Q: How does a nanobody grip a site that mixes greasy side chains with polar backbone groups along a strand and its nearby loops?

A: It has to cover the nonpolar surface while replacing the hydrogen bonds that backbone would otherwise make with water. The target here is the reverse transcriptase/retrotransposon-derived protein RNase H-like domain-containing protein of Austropuccinia psidii MF-1, possibly just one domain of it. All structures and outcomes discussed are predictions, not experimental results.

Q: The target sequence is: MAVDRVKAFESLKQALTTTPLLLMPDFKIPFKLYIDASRDGLGAALHQVQIIKDKPVEGPICFLSRKIKPTEARYGASQMECLCIVWALEKLNYFLGGCVF

The starting nanobody is: QVQLVESGGGSVQAGGSLRLSCVASGDTGIIATMGWFRQAPGKEREGVAALRRSDGKTYYADSVKGRFTVSLDNAKNTVYLQMNSLKPEDTALYYCAASNLEFPGPFSEALYAYWGQGTQVTVSA

Where do they meet?

A: Mostly at binder CDR3, with both chains numbered sequentially rather than by an antibody scheme. Binder Asn100 and Glu102 pair with the backbone of target Phe31, and Glu102 also with that of target Leu33. Binder Leu101, Phe103 and Leu111 cover a nonpolar patch including target Leu33, Ile85, Leu89 and Leu96, while CDR1 rests on target Lys28 and Pro30. This is our first template, meaning the best design so far, on which mutations are made.

Q: What does Phe107Leu/Ser108Tyr do in the first round?

A: Binder Phe107 has no stable contact, and Ser108 only grazes target Ile85. The pair gives a predicted gain and becomes the template. Leu107 stays out of contact, but Tyr108 packs against target Ile85, and binder Ala113 now meets target Cys99. Better coverage of the helix plausibly helps, though neither mutation is tested alone.

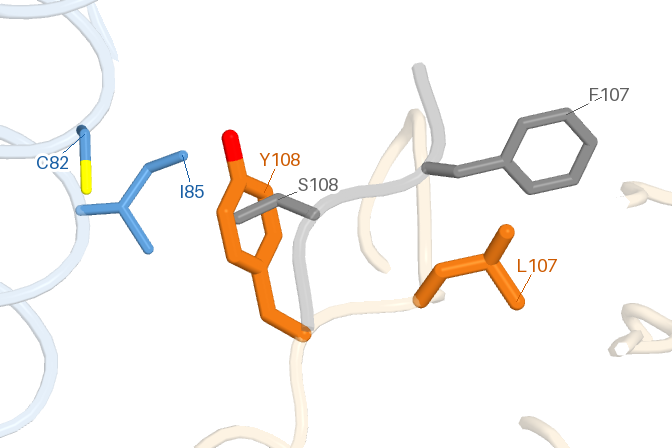
Phe107Leu/Ser108Tyr near target Cys82 and Ile85, with old side chains gray, new ones orange and target residues blue. Throughout, dashed lines are the polar contacts of just the one model drawn; some don't hold up in repeat predictions, and the text doesn't count them.

Q: And Ala32Met/Leu101Phe?

A: Binder Ala32 rests on target Pro30, and binder Leu101 lies among target Phe31, Lys32, Leu33 and Leu96. The predicted loss is large, so the template stays. No reliable binding arrangement emerges; perhaps one or both larger side chains crowd the backbone pairing.

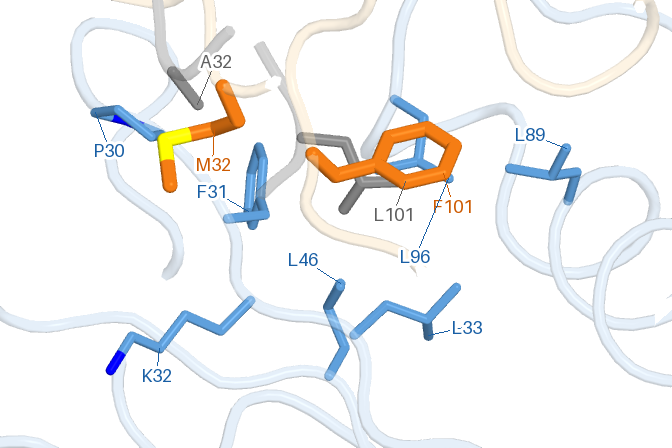
Ala32Met/Leu101Phe with target Pro30, Phe31, Leu33 and Leu96.

Q: What about Leu101Ile/Ala113Gly?

A: This replaces the same leucine, plus the alanine against target Cys99. It is expected to enhance affinity, and both mutations carry forward. Binder Ile101 keeps target Leu33 and Leu96, while Gly113 brushes target Gly98. The contacts alone don't explain the gain, although a beta-branched isoleucine may favor the extended backbone that strand pairing needs.

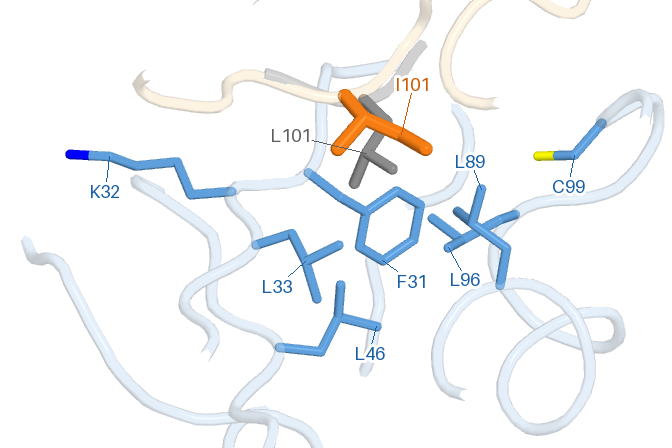
Leu101Ile with target Phe31, Lys32, Leu33 and Leu96.

Q: How does Lys57Arg/Ala110Arg fare?

A: Lys57 in CDR2 has no lasting contact, and binder Ala110 lightly touches target Val86, Leu89, Cys99 and Val100. A large predicted loss leaves the template unchanged. The nanobody sits differently, with neither arginine holding a partner, suggesting that this template cannot accommodate the pair in its original orientation.

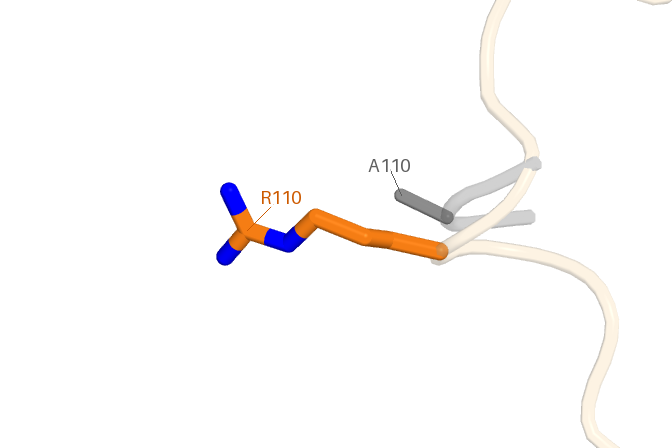
Ala110Arg, with the old binder overlaid on the new pose and no target residue near enough to draw.

Q: And the combination Pro104Ser/Ala110Arg?

A: Binder Pro104 skims target Leu33, and Ala110 has the light contacts just described. This is also expected to reduce affinity sharply and is dropped. In an altered pose, Ser104 hydrogen-bonds to target Glu81 while Arg110 finds no steady partner. The shared arginine may fit these surroundings poorly, but neither round isolates it.

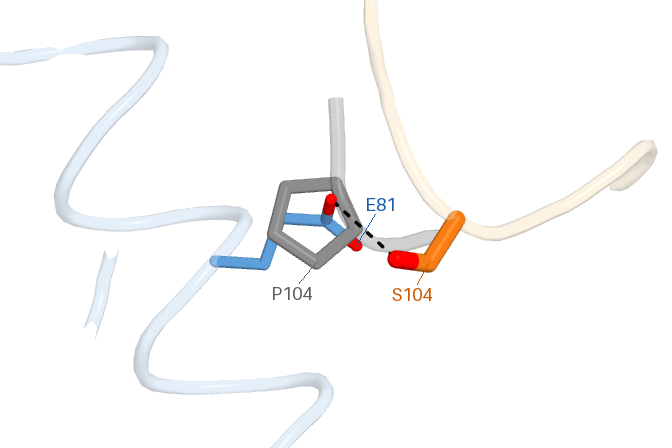
Pro104Ser beside target Glu81, with the old binder overlaid on the new pose.

Q: What happens with Arg52Ile/Lys57Arg/Phe103Leu/Ala110Arg?

A: Neither CDR2 residue holds the target, binder Phe103 lies against target Leu33, Ile35 and Ile85, and Ala110 grazes the patch around target Leu89. The result is a predicted gain, and all four enter the template. Binder Arg57 forms a salt bridge with target Asp4, and Arg110 lies along target Leu89 and hydrogen-bonds to target Asn93. Leu103 retains target Leu33 and Ile85, while Ile52 makes no steady contact. Binder Asn100 trades its bond to the target Leu96 backbone for bonds to those of target Phe95 and Gly97.

Since the same two arginines fare badly by themselves, Arg52Ile, Phe103Leu or both apparently let them settle, perhaps because the smaller leucine frees CDR3 to adjust.

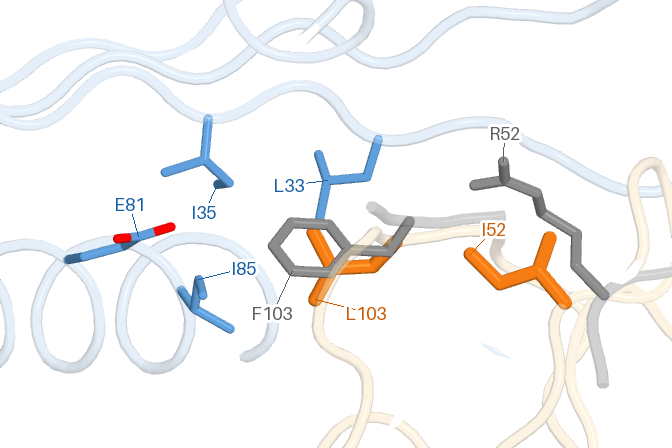
Phe103Leu and Arg52Ile with target Leu33, Ile35, Glu81 and Ile85.

Q: What follows from Asn100Asp/Glu102Gly?

A: Both binder residues pair with target backbone around Phe31; Asn100 also has those loop hydrogen bonds, and Glu102 leans on target Lys32. A large predicted loss follows, with no dependable pose, and the template stands. Aspartate lacks asparagine's hydrogen-bond donor and glycine loosens the backbone, so either could undermine the pairing.

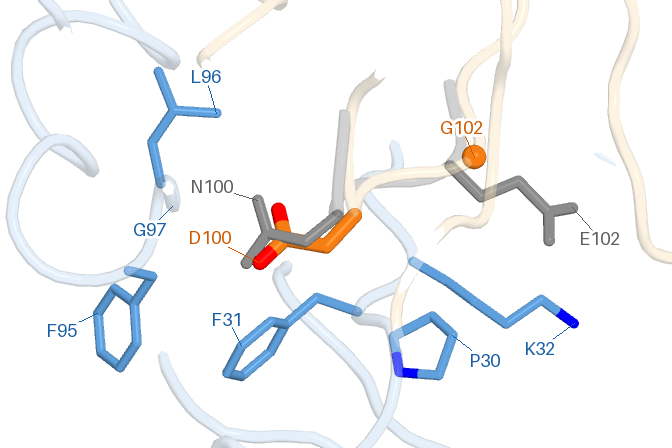
Asn100Asp/Glu102Gly overlaid on the template pose, with target Phe31, Lys32, Phe95 and Gly97.

Q: And Ile31Leu/Tyr114Trp?

A: Binder Ile31 grazes target Pro30, while Tyr114 covers target Gly97 and Gly98 and hydrogen-bonds to the latter's backbone. The pair is expected to reduce affinity greatly and is discarded. Leu31 still grazes the proline and Trp114 covers both glycines, but the tyrosine's bond disappears, as does Arg110's to target Asn93. Packing alone seems a poor substitute.

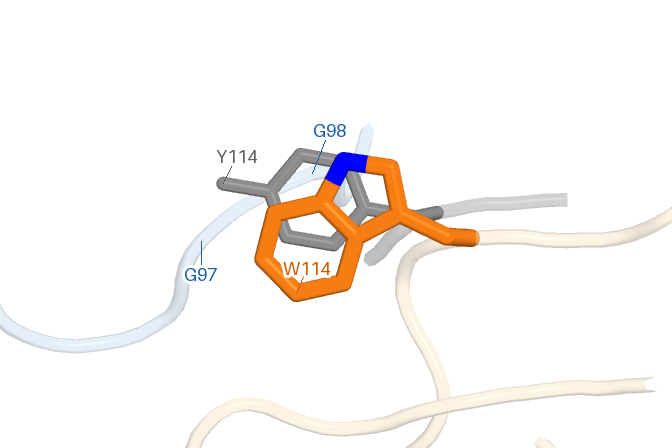
Tyr114Trp against target Gly97 and Gly98.

Q: What about Tyr108Arg/Tyr114Lys?

A: Binder Tyr108 covers target Cys82 and Ile85, and Tyr114 sits on the glycine pair. This is a predicted loss, so both tyrosines stay. The pose shifts: Arg108 keeps only target Cys82, while binder Lys114, Val2, Ile30 and Ser99 engage target Phe101. Binder Asn100 releases the target loop, which the new contacts apparently cannot offset.

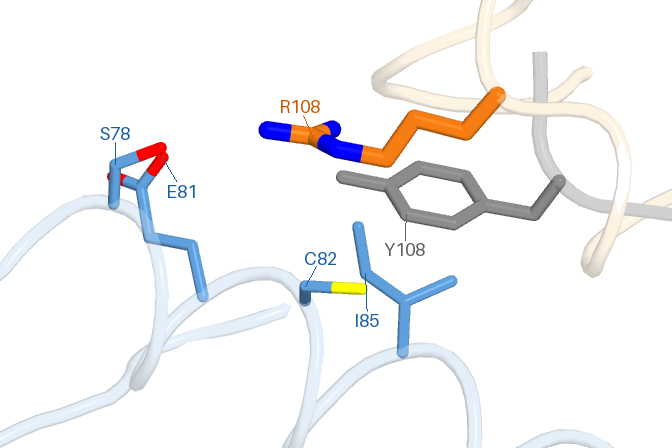
Tyr108Arg with target Ser78, Glu81, Cys82 and Ile85.

Q: How about Asn100Trp/Ile101Lys/Leu103Tyr/Tyr108Ile?

A: Binder Asn100 ties into target backbone, and the other three cover target Leu33, Cys82, Ile85 and Leu96 between them. The set brings a large predicted loss and is not kept. The nanobody cannot be placed with confidence. A charge in the nonpolar patch and a bulky ring replacing the amide are both plausible causes.

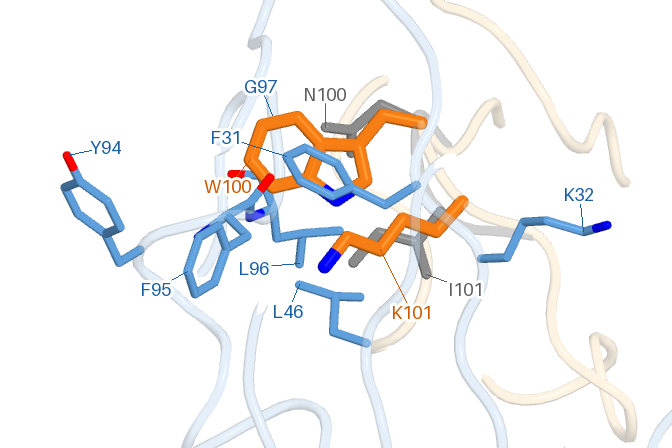
Asn100Trp/Ile101Lys overlaid on the template pose, with target Phe31, Phe95, Leu96 and Gly97.

Q: And Ile31Arg/Tyr108Ala/Arg110Lys/Gly113Asp?

A: Binder Ile31 skims target Pro30, Tyr108 and Arg110 hold helical residues from target Cys82 to Asn93, and Gly113 in this template pairs with the target Cys99 backbone. These mutations are expected to reduce affinity severely, and the template holds. With no trustworthy pose, lost helix coverage and a charge beside the loop are only possible explanations.

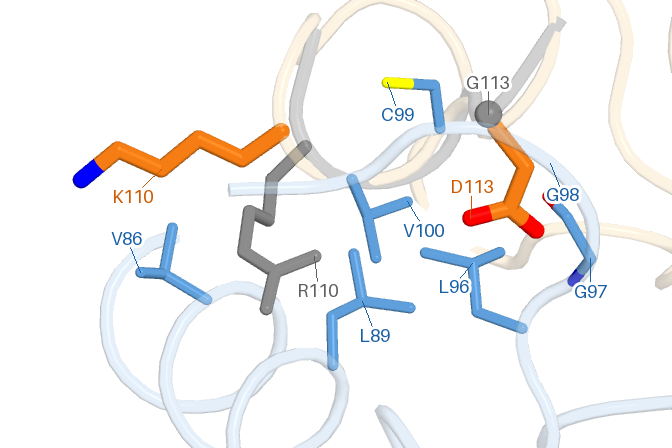
Arg110Lys/Gly113Asp overlaid on the template pose, with target Leu89, Leu96 and Cys99.

Q: What does Ala32Phe/Leu103Met do?

A: Binder Ala32 touches target Pro30, and Leu103 bridges target Leu33 and Ile85. A large predicted loss rules the pair out. Both replacements keep those contacts, Met103 adds target Leu89, and Arg110 reaches target Glu90. However, binder Ile101 leaves target Leu33, Glu102 leaves target Lys32, and Arg110 loses target Asn93. The longer side chains may displace their neighbors.

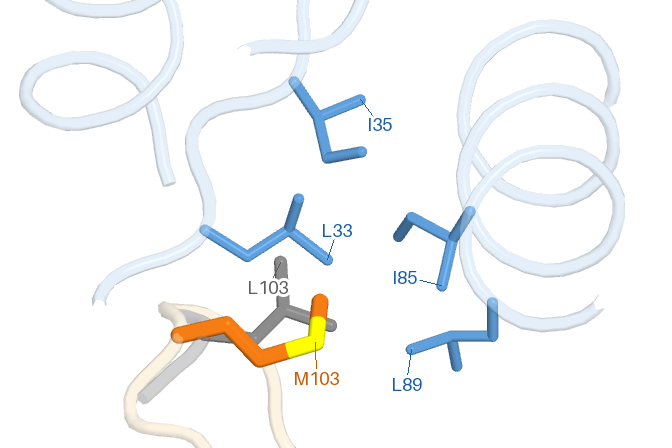
Leu103Met with target Leu33, Ile35, Ile85 and Leu89.

Q: What of Ile31Arg/Tyr114Arg?

A: The isoleucine hardly reaches target Pro30, whereas the tyrosine lies over target Gly97 and Gly98. The predicted loss is again large, and neither is adopted. No convincing pose results. Exposed glycine backbone may suit a flat ring better than a flexible cation, though the CDR1 mutation could contribute.

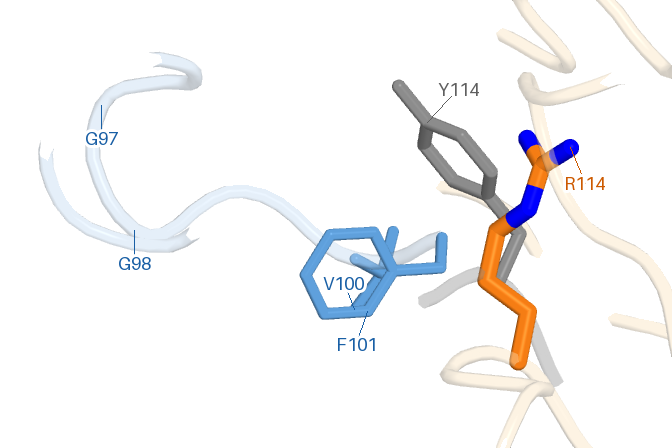
Tyr114Arg with target Gly97, Gly98, Val100 and Phe101.

Q: And Arg57Tyr/Ser99Ile/Pro104Gln/Tyr108Phe?

A: Binder Arg57 and Pro104 both meet target Asp4, binder Ser99 grazes target Leu96, and Tyr108 covers target Cys82 and Ile85. This round is expected to reduce affinity steeply, leaving the template in place. Gln104 hydrogen-bonds to target Asp4 and binder Ile99 meets target Cys99. But the salt bridge goes, Phe108 keeps only target Cys82, and Arg110 loses its helix contacts, probably outweighing the additions.

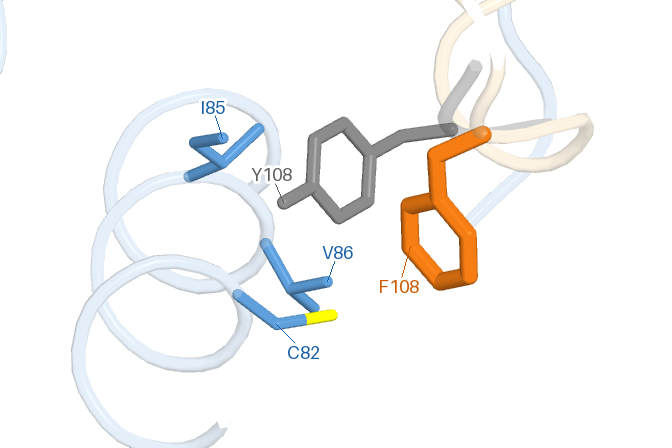
Tyr108Phe with target Cys82, Ile85 and Val86.

Q: How does Gly113Thr/Tyr114Phe compare?

A: The original residues hydrogen-bond to the backbone of target Cys99 and Gly98, respectively. Replacing them is a predicted loss, so they remain. Thr113 rests on target Leu96 and Phe114 on target Gly97, but both bonds vanish, along with Arg110's to target Asn93. This suggests the loop needs polar partners as well as cover.

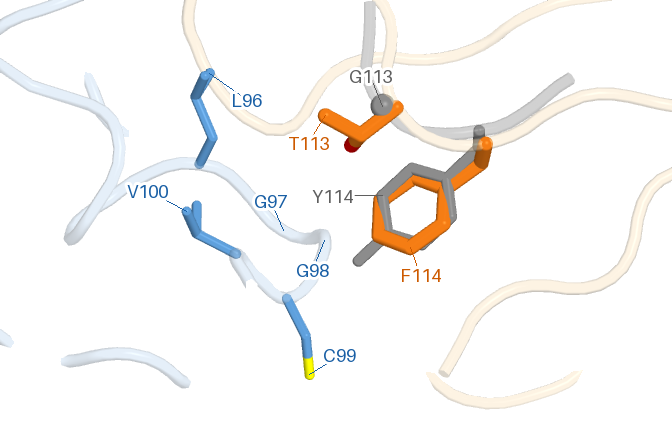
Gly113Thr/Tyr114Phe along target Leu96 to Val100.

Q: And Gly29Thr/Ile101Val?

A: Binder Gly29 brushes target Lys28 and Pro30, and binder Ile101 spans target Leu33 and Leu96. The pair is expected to reduce affinity and is set aside. Thr29 bonds to the target Lys28 backbone, but Val101 reaches only target Leu96, Arg110 loses its helix contacts and Gly113 its backbone bond. Valine may underfill the patch.

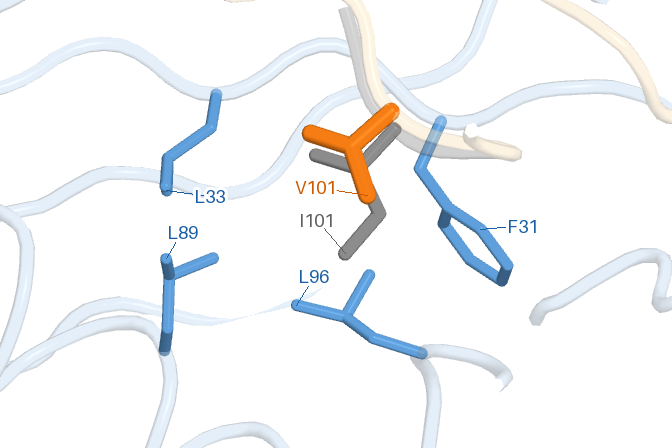
Ile101Val with target Phe31, Leu33, Leu89 and Leu96.

Q: What comes of Arg57Ile/Leu111Phe?

A: Binder Arg57 pairs with target Asp4, and Leu111 sits on target Leu89. The template survives, as the predicted loss is large. Phe111 spreads over target Ile85, Val86 and Leu89, and binder Ile101 and Pro104 gain contacts. Yet Leu103 loses its packing, Tyr108 leaves target Cys82, and Ile57 has no partner. Crowding, the missing salt bridge or both may be responsible.

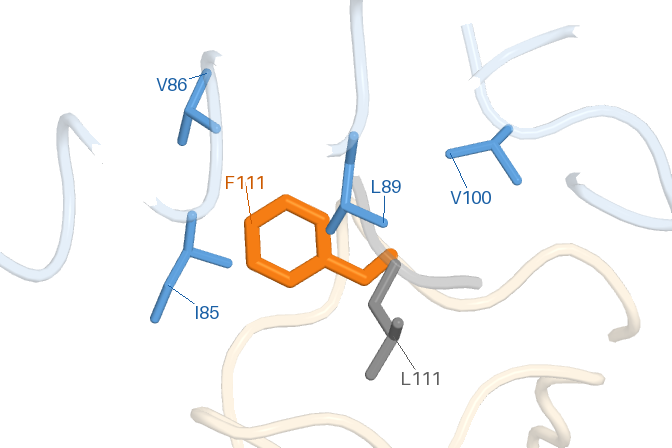
Leu111Phe with target Ile85, Val86, Leu89 and Val100.

Q: What about Ser99Gly/Gly113Asp?

A: Binder Ser99 just reaches target Leu96, and Gly113 bonds to target Cys99. This gives a predicted loss and is not carried forward. Neither new residue holds the target, and binder Asn100 lets go of target Phe95 through Gly97. Added flexibility or a carboxylate near backbone carbonyls could unsettle this region.

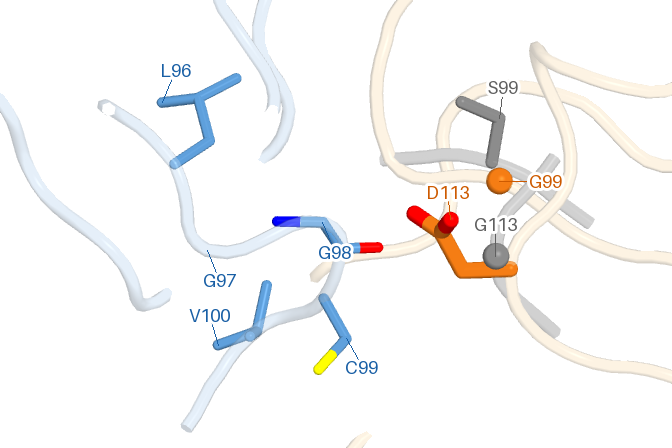
Ser99Gly/Gly113Asp beside target Leu96 to Val100.

Q: And Gly29Asp/Leu111Ser?

A: Binder Gly29 skims target Lys28 and Pro30, while Leu111 covers target Leu89. The mutations are expected to reduce affinity, and the template is retained. Asp29 touches as lightly as glycine, and Ser111 only grazes target Ile85 and Leu89. Glu102 gains a salt bridge to target Lys32, but Leu103 loses its packing and binder Asn100 its bond to target Gly97. Serine is probably too small and polar to support the nonpolar cluster.

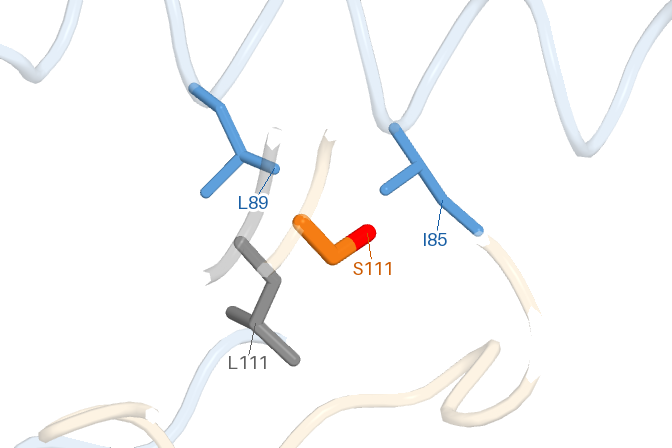
Leu111Ser with target Ile85 and Leu89.

Q: Which design is best overall?

A: The sixth round's, carrying Arg52Ile/Lys57Arg/Leu101Ile/Phe103Leu/Phe107Leu/Ser108Tyr/Ala110Arg/Ala113Gly. It shows a large predicted gain over the start, with a confidently modelled interface.

Its sequence is: QVQLVESGGGSVQAGGSLRLSCVASGDTGIIATMGWFRQAPGKEREGVAALIRSDGRTYYADSVKGRFTVSLDNAKNTVYLQMNSLKPEDTALYYCAASNIELPGPLYERLYGYWGQGTQVTVSA

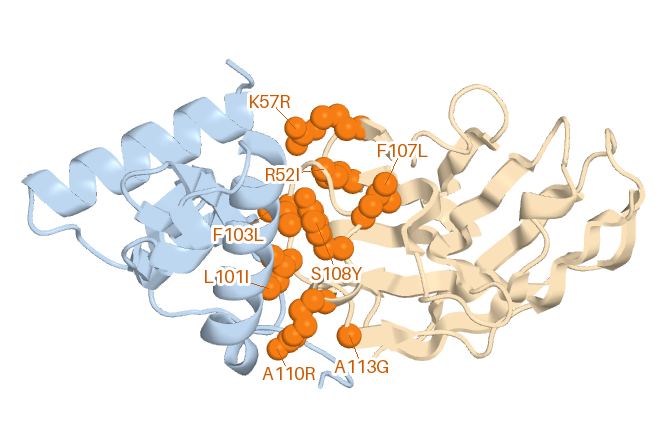
The whole final complex, with the target pale blue, the binder pale orange and side chains that differ from the start as orange spheres.

Q: So what does this target want from a binder?

A: The predictions favor a CDR3 that satisfies exposed backbone. Binder Asn100 and Glu102 pair along target Phe31 and Leu33, with the asparagine's amide also holding the loop at target Phe95 and Gly97. Binder Gly113 fits against target Cys99, and Tyr114 offers the target's glycine pair both a ring and a hydrogen bond.

Over the nonpolar patch, they favor medium aliphatic side chains at binder positions 101, 103 and 111, with tyrosine at 108. At the rim, binder Arg57 and Arg110 reach target Asp4 and Asn93, though only in designs that also carry the sixth round's other changes.

They disfavor combinations that add bulk at binder positions 32, 101, 103 or 111, shrink 101 or 111, or put charge at 100, 101, 108, 113 or 114. Because the mutations come in groups, these preferences remain inferences, but new contacts generally fail to compensate when the backbone bonds and central packing give way.